The binder, an 86-residue miniprotein, covered a loop-rich surface on a cupin type-2 domain-containing protein from Sulfolobaceae. That surface comprised a long stretch near the target's N-terminus, an adjoining strand and short helix, and a loop near its C-terminus.

Target sequence: MDYYLSNISKVEKQKVPIKGSKGAYIQWLVTKNEGAHYAVRRFTLEPNGVIPMHTHKYQETVVIVKGKCKVCVADKTYELKDGDYIFIDGGVKHAFVNYDKELEFFCIIDYPDDMSIQTIDEKCD

Starting binder: GEYEATSSSLTPEQRELQRAIQDEGVTSASVEEVRRVFGGNASRRAIAHFLIFIEFYNASYAIDDPEQKAQAEELIDALRELLARQ

In silico complex, binder last:
């Protein structure tokens, strides 16, 4: 297969399984199944949705396309809104805390050998 | 490529299994159910979609619970076998 063309509406949402997540959903758009060495994912967070503090060896870039949220990255806190993007290197702890409206962002990750995720008992304040 | 090749829709039974795992975790019954629910006419895309779900679950959840990790790994193996038959 030389290319892959689709629509987001054909991809069913899954609950984000990171321990402590609430109101957070993921769609896997392009992955190793398409032969890519990376994955493109779409996240949807409901009002007050949370993806708690966690870390992993894989890198990610997040692009906000609708809404805004609080993002904790390392020891800093930022408010990101539509059009903002952030690269988060492997091993850097991070969390997403949504406000009172729907949030949508795209996320691109690589595929290192170790894809495990470690949750961190630390609040994103 | 083709729009038909892009569908990842689960059947109602497959979707129900996904919801059960999300709410209750992976069990030995979940492995048996996967073989039954995906063993017939399941599309390659549906199997691959469910495999990604379980791999992400295993990466996120099963690390903290050895029994859940072992069950998720068995389920991953079963799904990979089914996918290879396509």
């Amino acid at each position: 297969m030389d290319y892959y063309l689709s629509n987001i509406s054909k991809v069913e949402k899954q609950k984000v399984p990171i321990k402590g997540s609430k109101g957070a959903y993921i769609q896997w758009l392009v992955t190793k199944n398409e032969g890519a060495h990376y994955a493109v994912r779409r996240f949807t967070l409901e009002p007050n949705g949370v993806i708690p503090m966690h870390t992993h060896k894989y890198q990610e870039t997040v692009v906000i396309v609708k809404g805004k949220c609080k993002v904790c990255v390392a020891d800093k806190t930022y408010e990101l809104k539509d059009g903002d993007y952030i690269f988060i290197d492997g091993g850097v702890k991070h969390a997403f805390v949504n406000y009172d409206k729907e949030l949508e962002f795209f996320c691109i990750i690589d595929y290192p050998d170790d894809m495990s995720i470690q949750t961190i008992d630390e609040k994103c304040d | 490529g083709e729009y038909e090749a892009t569908s990842s829709s689960l059947t109602p039974e497959q979707r129900e299994l996904q919801r059960a795992i999300q709410d209750e975790g992976v069990t030995s019954a979940s492995v048996e159910e996967v073989r039954r629910v995906f063993g017939g006419n399941a599309s390659r895309r549906a199997i691959a979609h469910f495999l990604i779900f379980i791999e992400f679950y295993n990466a996120s959840y099963a690390i903290d619970d050895p029994e859940q990790k072992a069950q998720a790994e068995e389920l991953i193996d079963a799904l990979r076998e089914l996918l290879a038959r396509q």

All structures and binding changes were computed, with nothing measured at the bench. Each candidate was built from the working design, the best up to that point, and compared with it. Mutations always refer to the binder and were discarded unless stated otherwise.

## Candidate 1

Introducing p.Ile52Phe/p.Tyr57Met lowered predicted affinity. In the binder's third helix, Ile52 had rested against target Trp28, while Tyr57 only grazed target Pro17. The candidate could not be placed reliably, leaving its contacts unknown and neither mutation singled out.

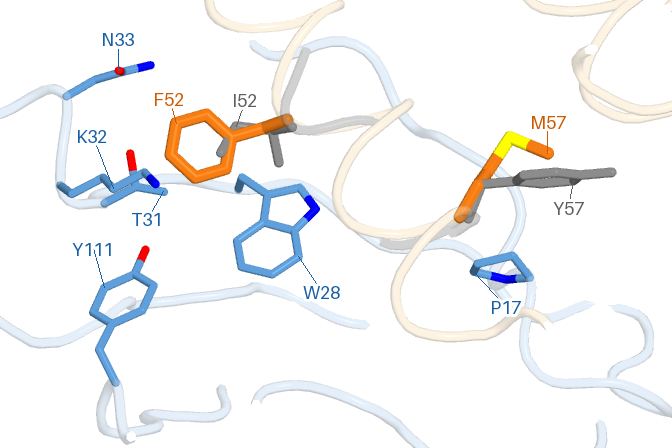
The p.Ile52Phe/p.Tyr57Met sites near target Trp28 and Pro17, with old side chains gray, new ones orange and target residues blue. Only one of the repeated predictions is pictured each time, with dashes for its possible hydrogen bonds; only those that persist from model to model count as bonds in the text.

## Candidate 2

The predicted outcome of p.Glu2Phe/p.Arg15Lys/p.Gln22Met/p.Glu55Arg was a large loss, with no dependable binding arrangement. Binder Glu2 had contributed little, but Arg15 had paired with target Glu12, Gln22 had hydrogen-bonded to the target Lys15 backbone, and Glu55 had paired with target Lys32. Methionine cannot replace that side-chain bond and arginine could repel Lys32, so either may have hurt.

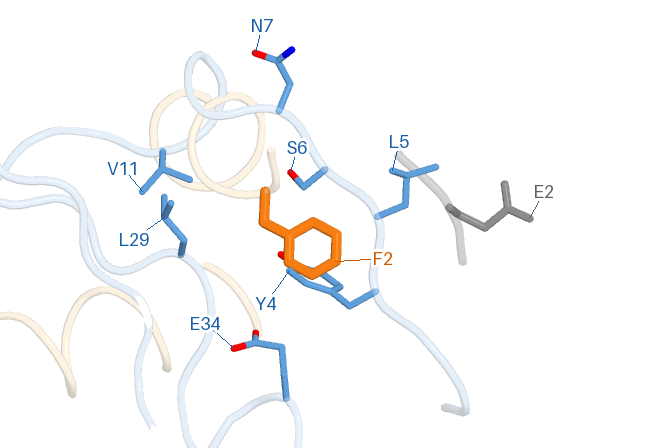
The p.Glu2Phe site near target Leu5, with the variant overlaid on the earlier pose.

## Candidate 3

With p.Leu10Lys/p.Ser60Lys in place, the binder was predicted to fall far short of the working design, and its position became uncertain. Binder Leu10, in the N-terminal loop, had only brushed target Glu12. Binder Ser60 had sat against target Pro17 and Ile18, a nonpolar patch that may not accommodate a long, charged lysine.

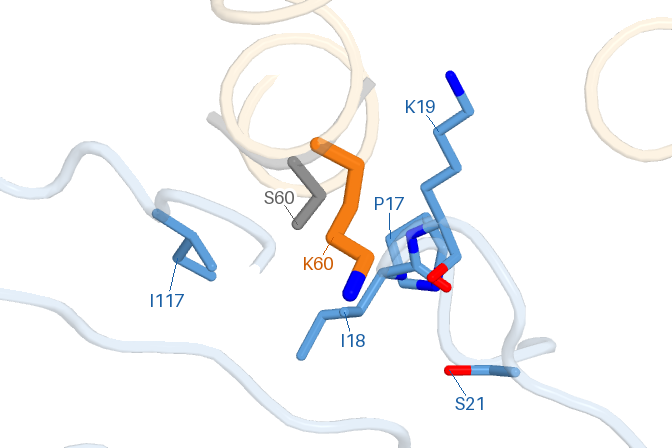
The p.Ser60Lys site near target Pro17 and Ile18, with the variant overlaid on the earlier pose.

## Candidate 4

Alone, p.Leu10Lys produced predicted binding about equivalent to the working design's. The lysine formed a salt bridge with target Glu12, while packing on target Ser6 and Ser116 was lost. Its harmlessness here implicated Lys60 in the preceding loss.

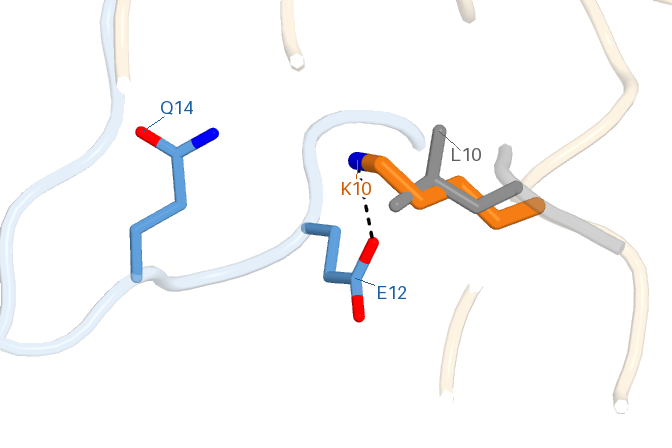
The p.Leu10Lys site with target Glu12 and Gln14.

## Candidate 5

Introducing p.Ile63Gln raised predicted affinity. At the end of the third helix, isoleucine had leaned on target Ser116, whereas glutamine lay against target Gln118, and an amide plausibly suited this polar edge better. Binder Ala48 also gained a backbone hydrogen bond to target Asn33, and binder Ile52 reached target Lys32. This became the working design.

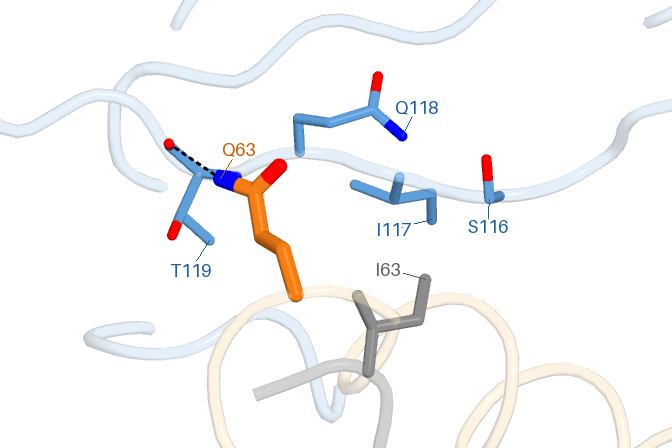
The p.Ile63Gln site beside target Ser116 and Gln118.

## Candidate 6

For p.Arg45Met/p.Glu55Leu, the computed outcome was a large loss, and no credible complex emerged. Binder Arg45 had packed on target Tyr4 and paired with target Glu34, while binder Glu55 had paired with target Lys32. Neutral replacements cannot form those salt bridges, a likely cause, though their separate costs were unresolved.

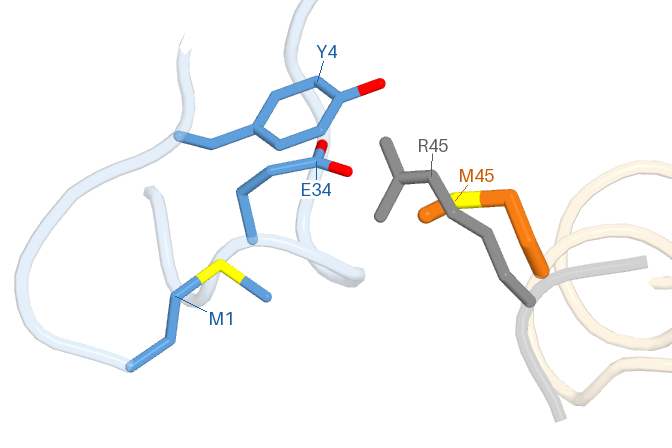
The p.Arg45Met site near target Tyr4 and Glu34, with the variant overlaid on the earlier pose.

## Candidate 7

With p.Glu4His/p.Ala5Trp in place, the binder roughly matched the working design in the prediction. Both loop positions had made only glancing contact. Histidine now packed on target Tyr3 and tryptophan on target Ser6, but amid gains and losses elsewhere, the added rings brought no net benefit.

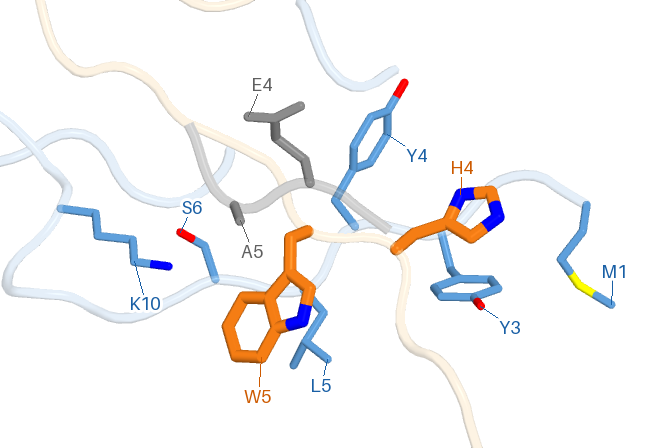
The p.Glu4His/p.Ala5Trp sites near target Tyr3 and Ser6.

## Candidate 8

By itself, p.Ile52Phe produced far looser predicted binding than the working design, with no trustworthy placement. Binder Ile52 had fitted against target Trp28 and Lys32, and a rigid ring was probably too bulky there. This mutation could also account for the first candidate's loss.

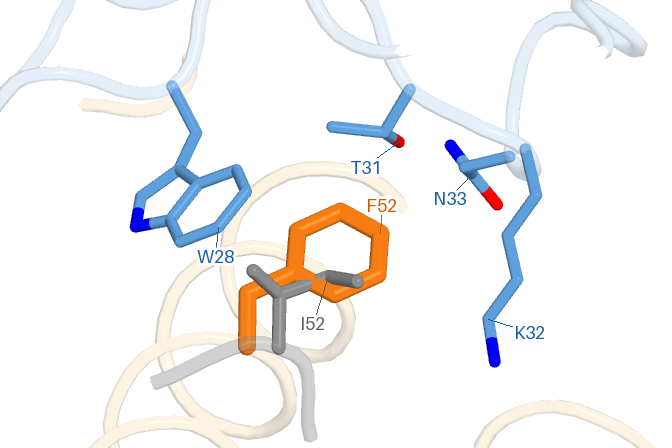
The p.Ile52Phe site near target Trp28 and Lys32.

## Candidate 9

Introducing p.Ala5Asn/p.Gln22Glu increased modelled affinity. Binder Asn5 packed on target Lys10, which alanine had scarcely reached. Glu22, in the first helix, retained glutamine's packing and backbone hydrogen bond at target Lys15, and its negative charge may have complemented that lysine. Binder Gln18 also gained a bond to the target Lys13 backbone. Both mutations entered the working design, their contributions unseparated.

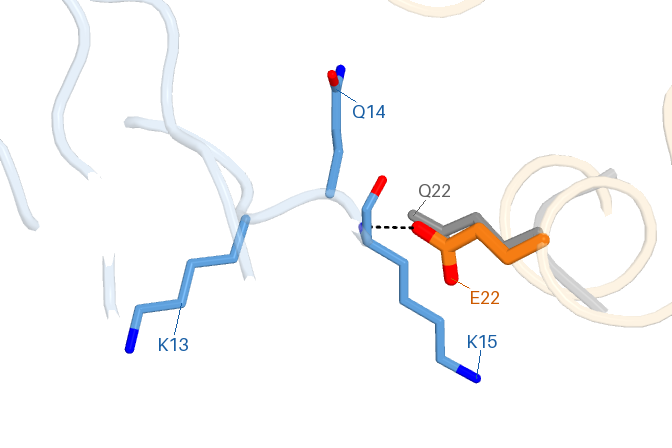
The p.Gln22Glu site beside target Lys15.

## Candidate 10

The predicted outcome of p.His49Asn/p.Ile52Asn was an improvement. Binder His49 had packed along target Val11, Glu12 and Gln14, hydrogen-bonding to the last; Asn49 made just a bond from its backbone to Gln14. Asn52 preserved isoleucine's packing on target Trp28 and Thr31 while adding hydrogen bonds to Thr31 and Asn33. A compact amide seemed to suit this partly polar site, though neither mutation was tested alone. Both were carried forward.

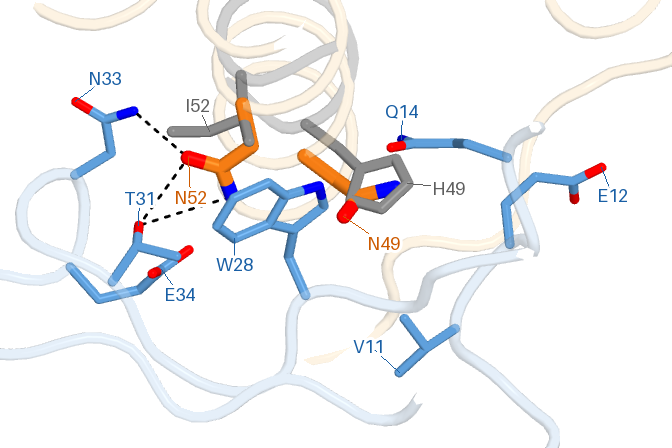
The p.His49Asn/p.Ile52Asn sites among target Gln14, Trp28, Thr31 and Asn33.

## Candidate 11

With p.Ser9Lys/p.Ala20Arg/p.Ala48Gly/p.Tyr61Gln in place, the binder was predicted to outbind the working design. Binder Lys9 packed on target Lys10, and serine's hydrogen bonds to that backbone gave way to bonds from binder Ser7 and Ser8. Gly48 bonded through its backbone to target Asn33, which alanine had by then only skimmed, perhaps because losing the methyl allowed a closer approach. Binder positions 20 and 61 had little or no contact before or after, and Asn52 lost its bond to target Thr31. All four mutations were retained, with none individually credited.

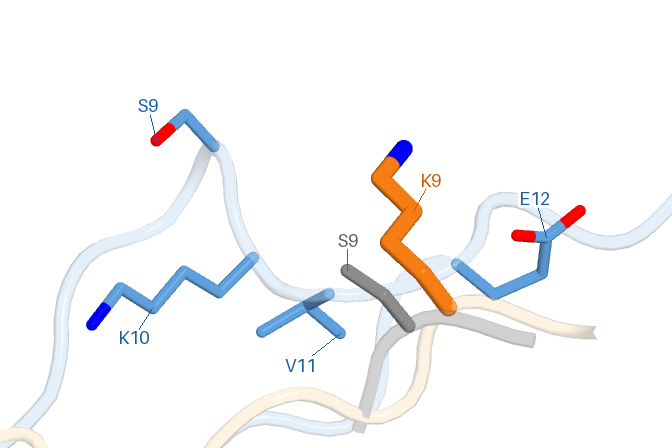
The p.Ser9Lys site beside target Lys10.

## Candidate 12

Compared with the working design, p.Tyr3Glu produced about equivalent predicted binding. Binder Tyr3 had lain against target Leu5, Ser6 and Lys10, whereas glutamate made no lasting contact. Binder Thr6 gained a backbone bond to target Ser6, suggesting that the loop could compensate.

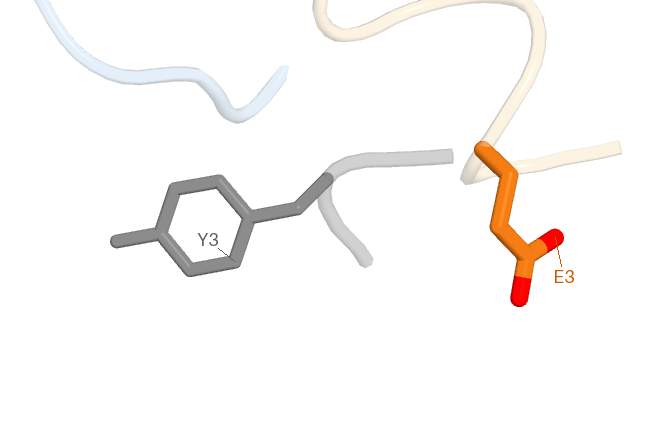
The p.Tyr3Glu site, with the old binder overlaid on the new pose and no target residue close enough to draw.

## Candidate 13

Introducing p.Glu22Leu/p.Ala59Glu reduced predicted affinity. Binder Leu22 packed on target Lys15 and Pro17 but lacked glutamate's hydrogen bond, and nearby links from binder Gln18 to target Lys13 and Asp23 to target Lys15 disappeared. Binder Glu59 kept alanine's backbone bond to target Ile117 and added packing on Met115. The extra packing apparently did not repay the lost polar contacts.

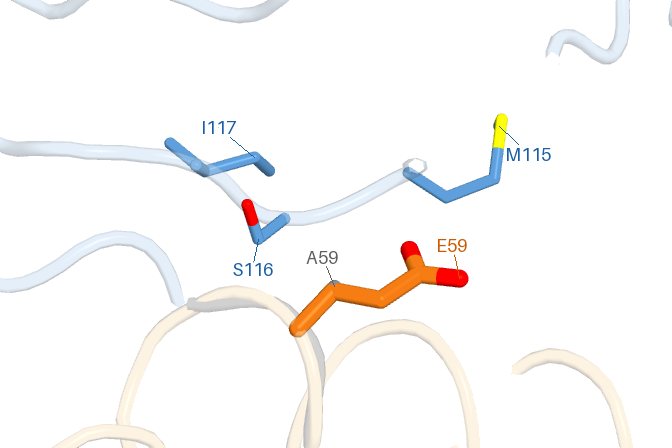
The p.Ala59Glu site near target Met115 and Ile117.

## Candidate 14

For p.Ser8Glu/p.Gly48Tyr/p.Asn49Ser/p.Glu55Asp, the modelled outcome was a loss. Binder Glu8 traded serine's bonds to the target Lys10 and Glu12 backbone for contacts with target Tyr4 and Val11. Tyr48 added packing on target Asn33 and Glu34, and Ser49 still bonded to target Gln14. The shorter Asp55 hardly reached target Lys32. Losing that salt bridge or the loop's hydrogen bonds could explain the decline.

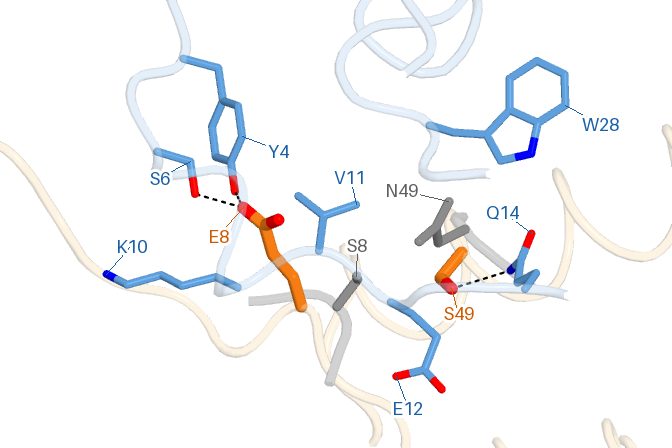
The p.Ser8Glu/p.Asn49Ser sites near target Tyr4, Val11 and Gln14.

## Candidate 15

With p.Asn52Tyr/p.Asp64Asn in place, the binder was predicted to underperform the working design badly. Binder Tyr52 packed on target Trp28, Thr31 and Asn33 without asparagine's hydrogen bond. Binder Gly48 lost its own bond to Asn33, and Glu55 its salt bridge to target Lys32, again suggesting crowding by a ring. However, neutralizing binder Asp64 also removed a salt bridge to target Lys19, so the cause may have been shared.

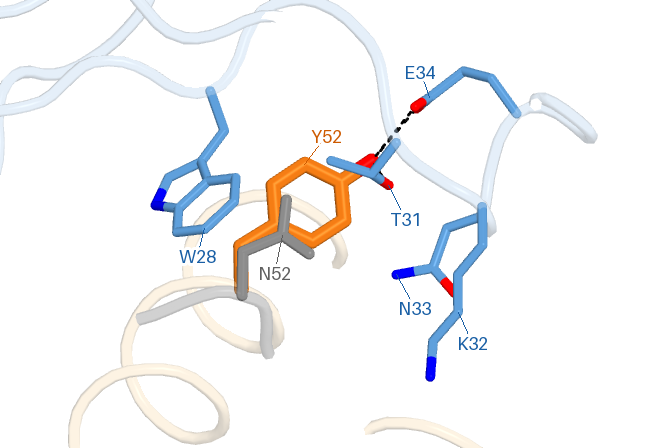
The p.Asn52Tyr site among target Trp28, Thr31 and Asn33.

## Candidate 16

Relative to the working design, p.Tyr3Pro/p.Lys9Leu produced similar predicted binding. Proline gave up tyrosine's contacts with target Leu5, Ser6 and Lys10, while leucine kept lysine's packing on target Lys10 and extended it to Glu12. Binder Tyr3 again seemed dispensable.

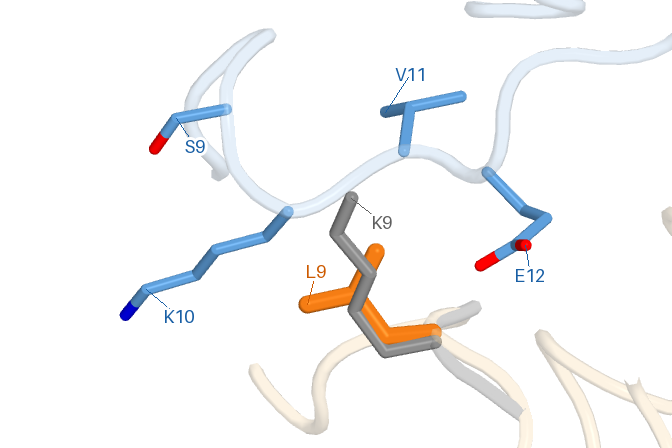
The p.Lys9Leu site near target Lys10 and Glu12.

## Candidate 17

Introducing p.Phe53Pro/p.Glu55Ile sharply lowered predicted affinity and left no reliable complex. Binder Phe53 had packed on target Gln14, and Glu55 had paired with target Lys32. Proline tends to disrupt helices and isoleucine cannot form a salt bridge, so either could have been responsible.

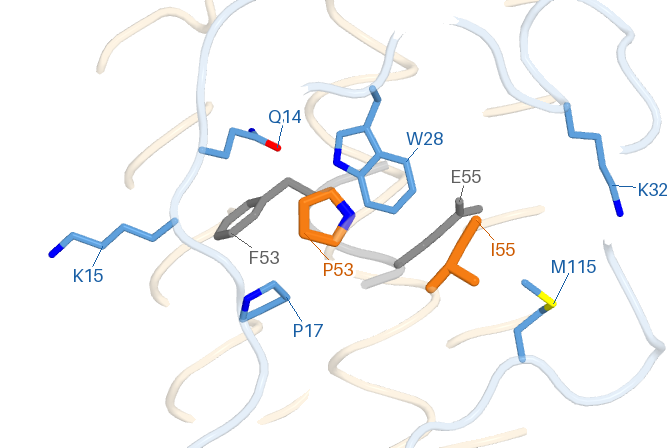
The p.Phe53Pro/p.Glu55Ile sites near target Gln14 and Lys32.

## What the predictions favored

Candidate 11 was best overall, with a confidently modelled interface and predicted binding far better than the starting design's.

Final binder: GEYENTSSKLTPEQRELQRRIEDEGVTSASVEEVRRVFGGNASRRAIGNFLNFIEFYNASQAQDDPEQKAQAEELIDALRELLARQ

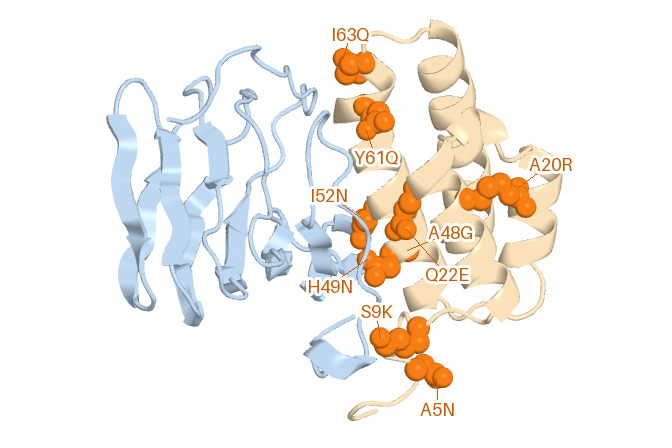
The final complex, with the target pale blue, the binder pale orange and side chains that differ from the start as orange spheres.

The binder's third helix carried the core of the interface. Its Phe56, never varied, packed among target Val16, Pro17, Ile18, Ile26, Trp28 and Ile117, while Phe53 covered target Gln14 and the Ala59 backbone bonded to Ile117. The predictions favored compact side chains nearby: binder Asn52 at target Trp28 and Asn33, and Ser60 at target Pro17 and Ile18. Polar glutamine suited binder position 63.

Around that core, the models favored complementary charges: binder Arg15 and Arg45 for target Glu12 and Glu34, and binder Glu22 and Asp23 at target Lys15, Glu55 at Lys32 and Asp64 at Lys19. Every candidate replacing Glu55 fared worse, although each carried other mutations.

The binder's N-terminal loop tolerated varied side chains at positions 3, 4, 5, 9 and 10, but extra packing there gave no dependable gain. The predictions argued against aromatic rings at binder position 52, lysine at 60, probably proline within the third helix, and trading salt bridges or hydrogen bonds for nonpolar bulk.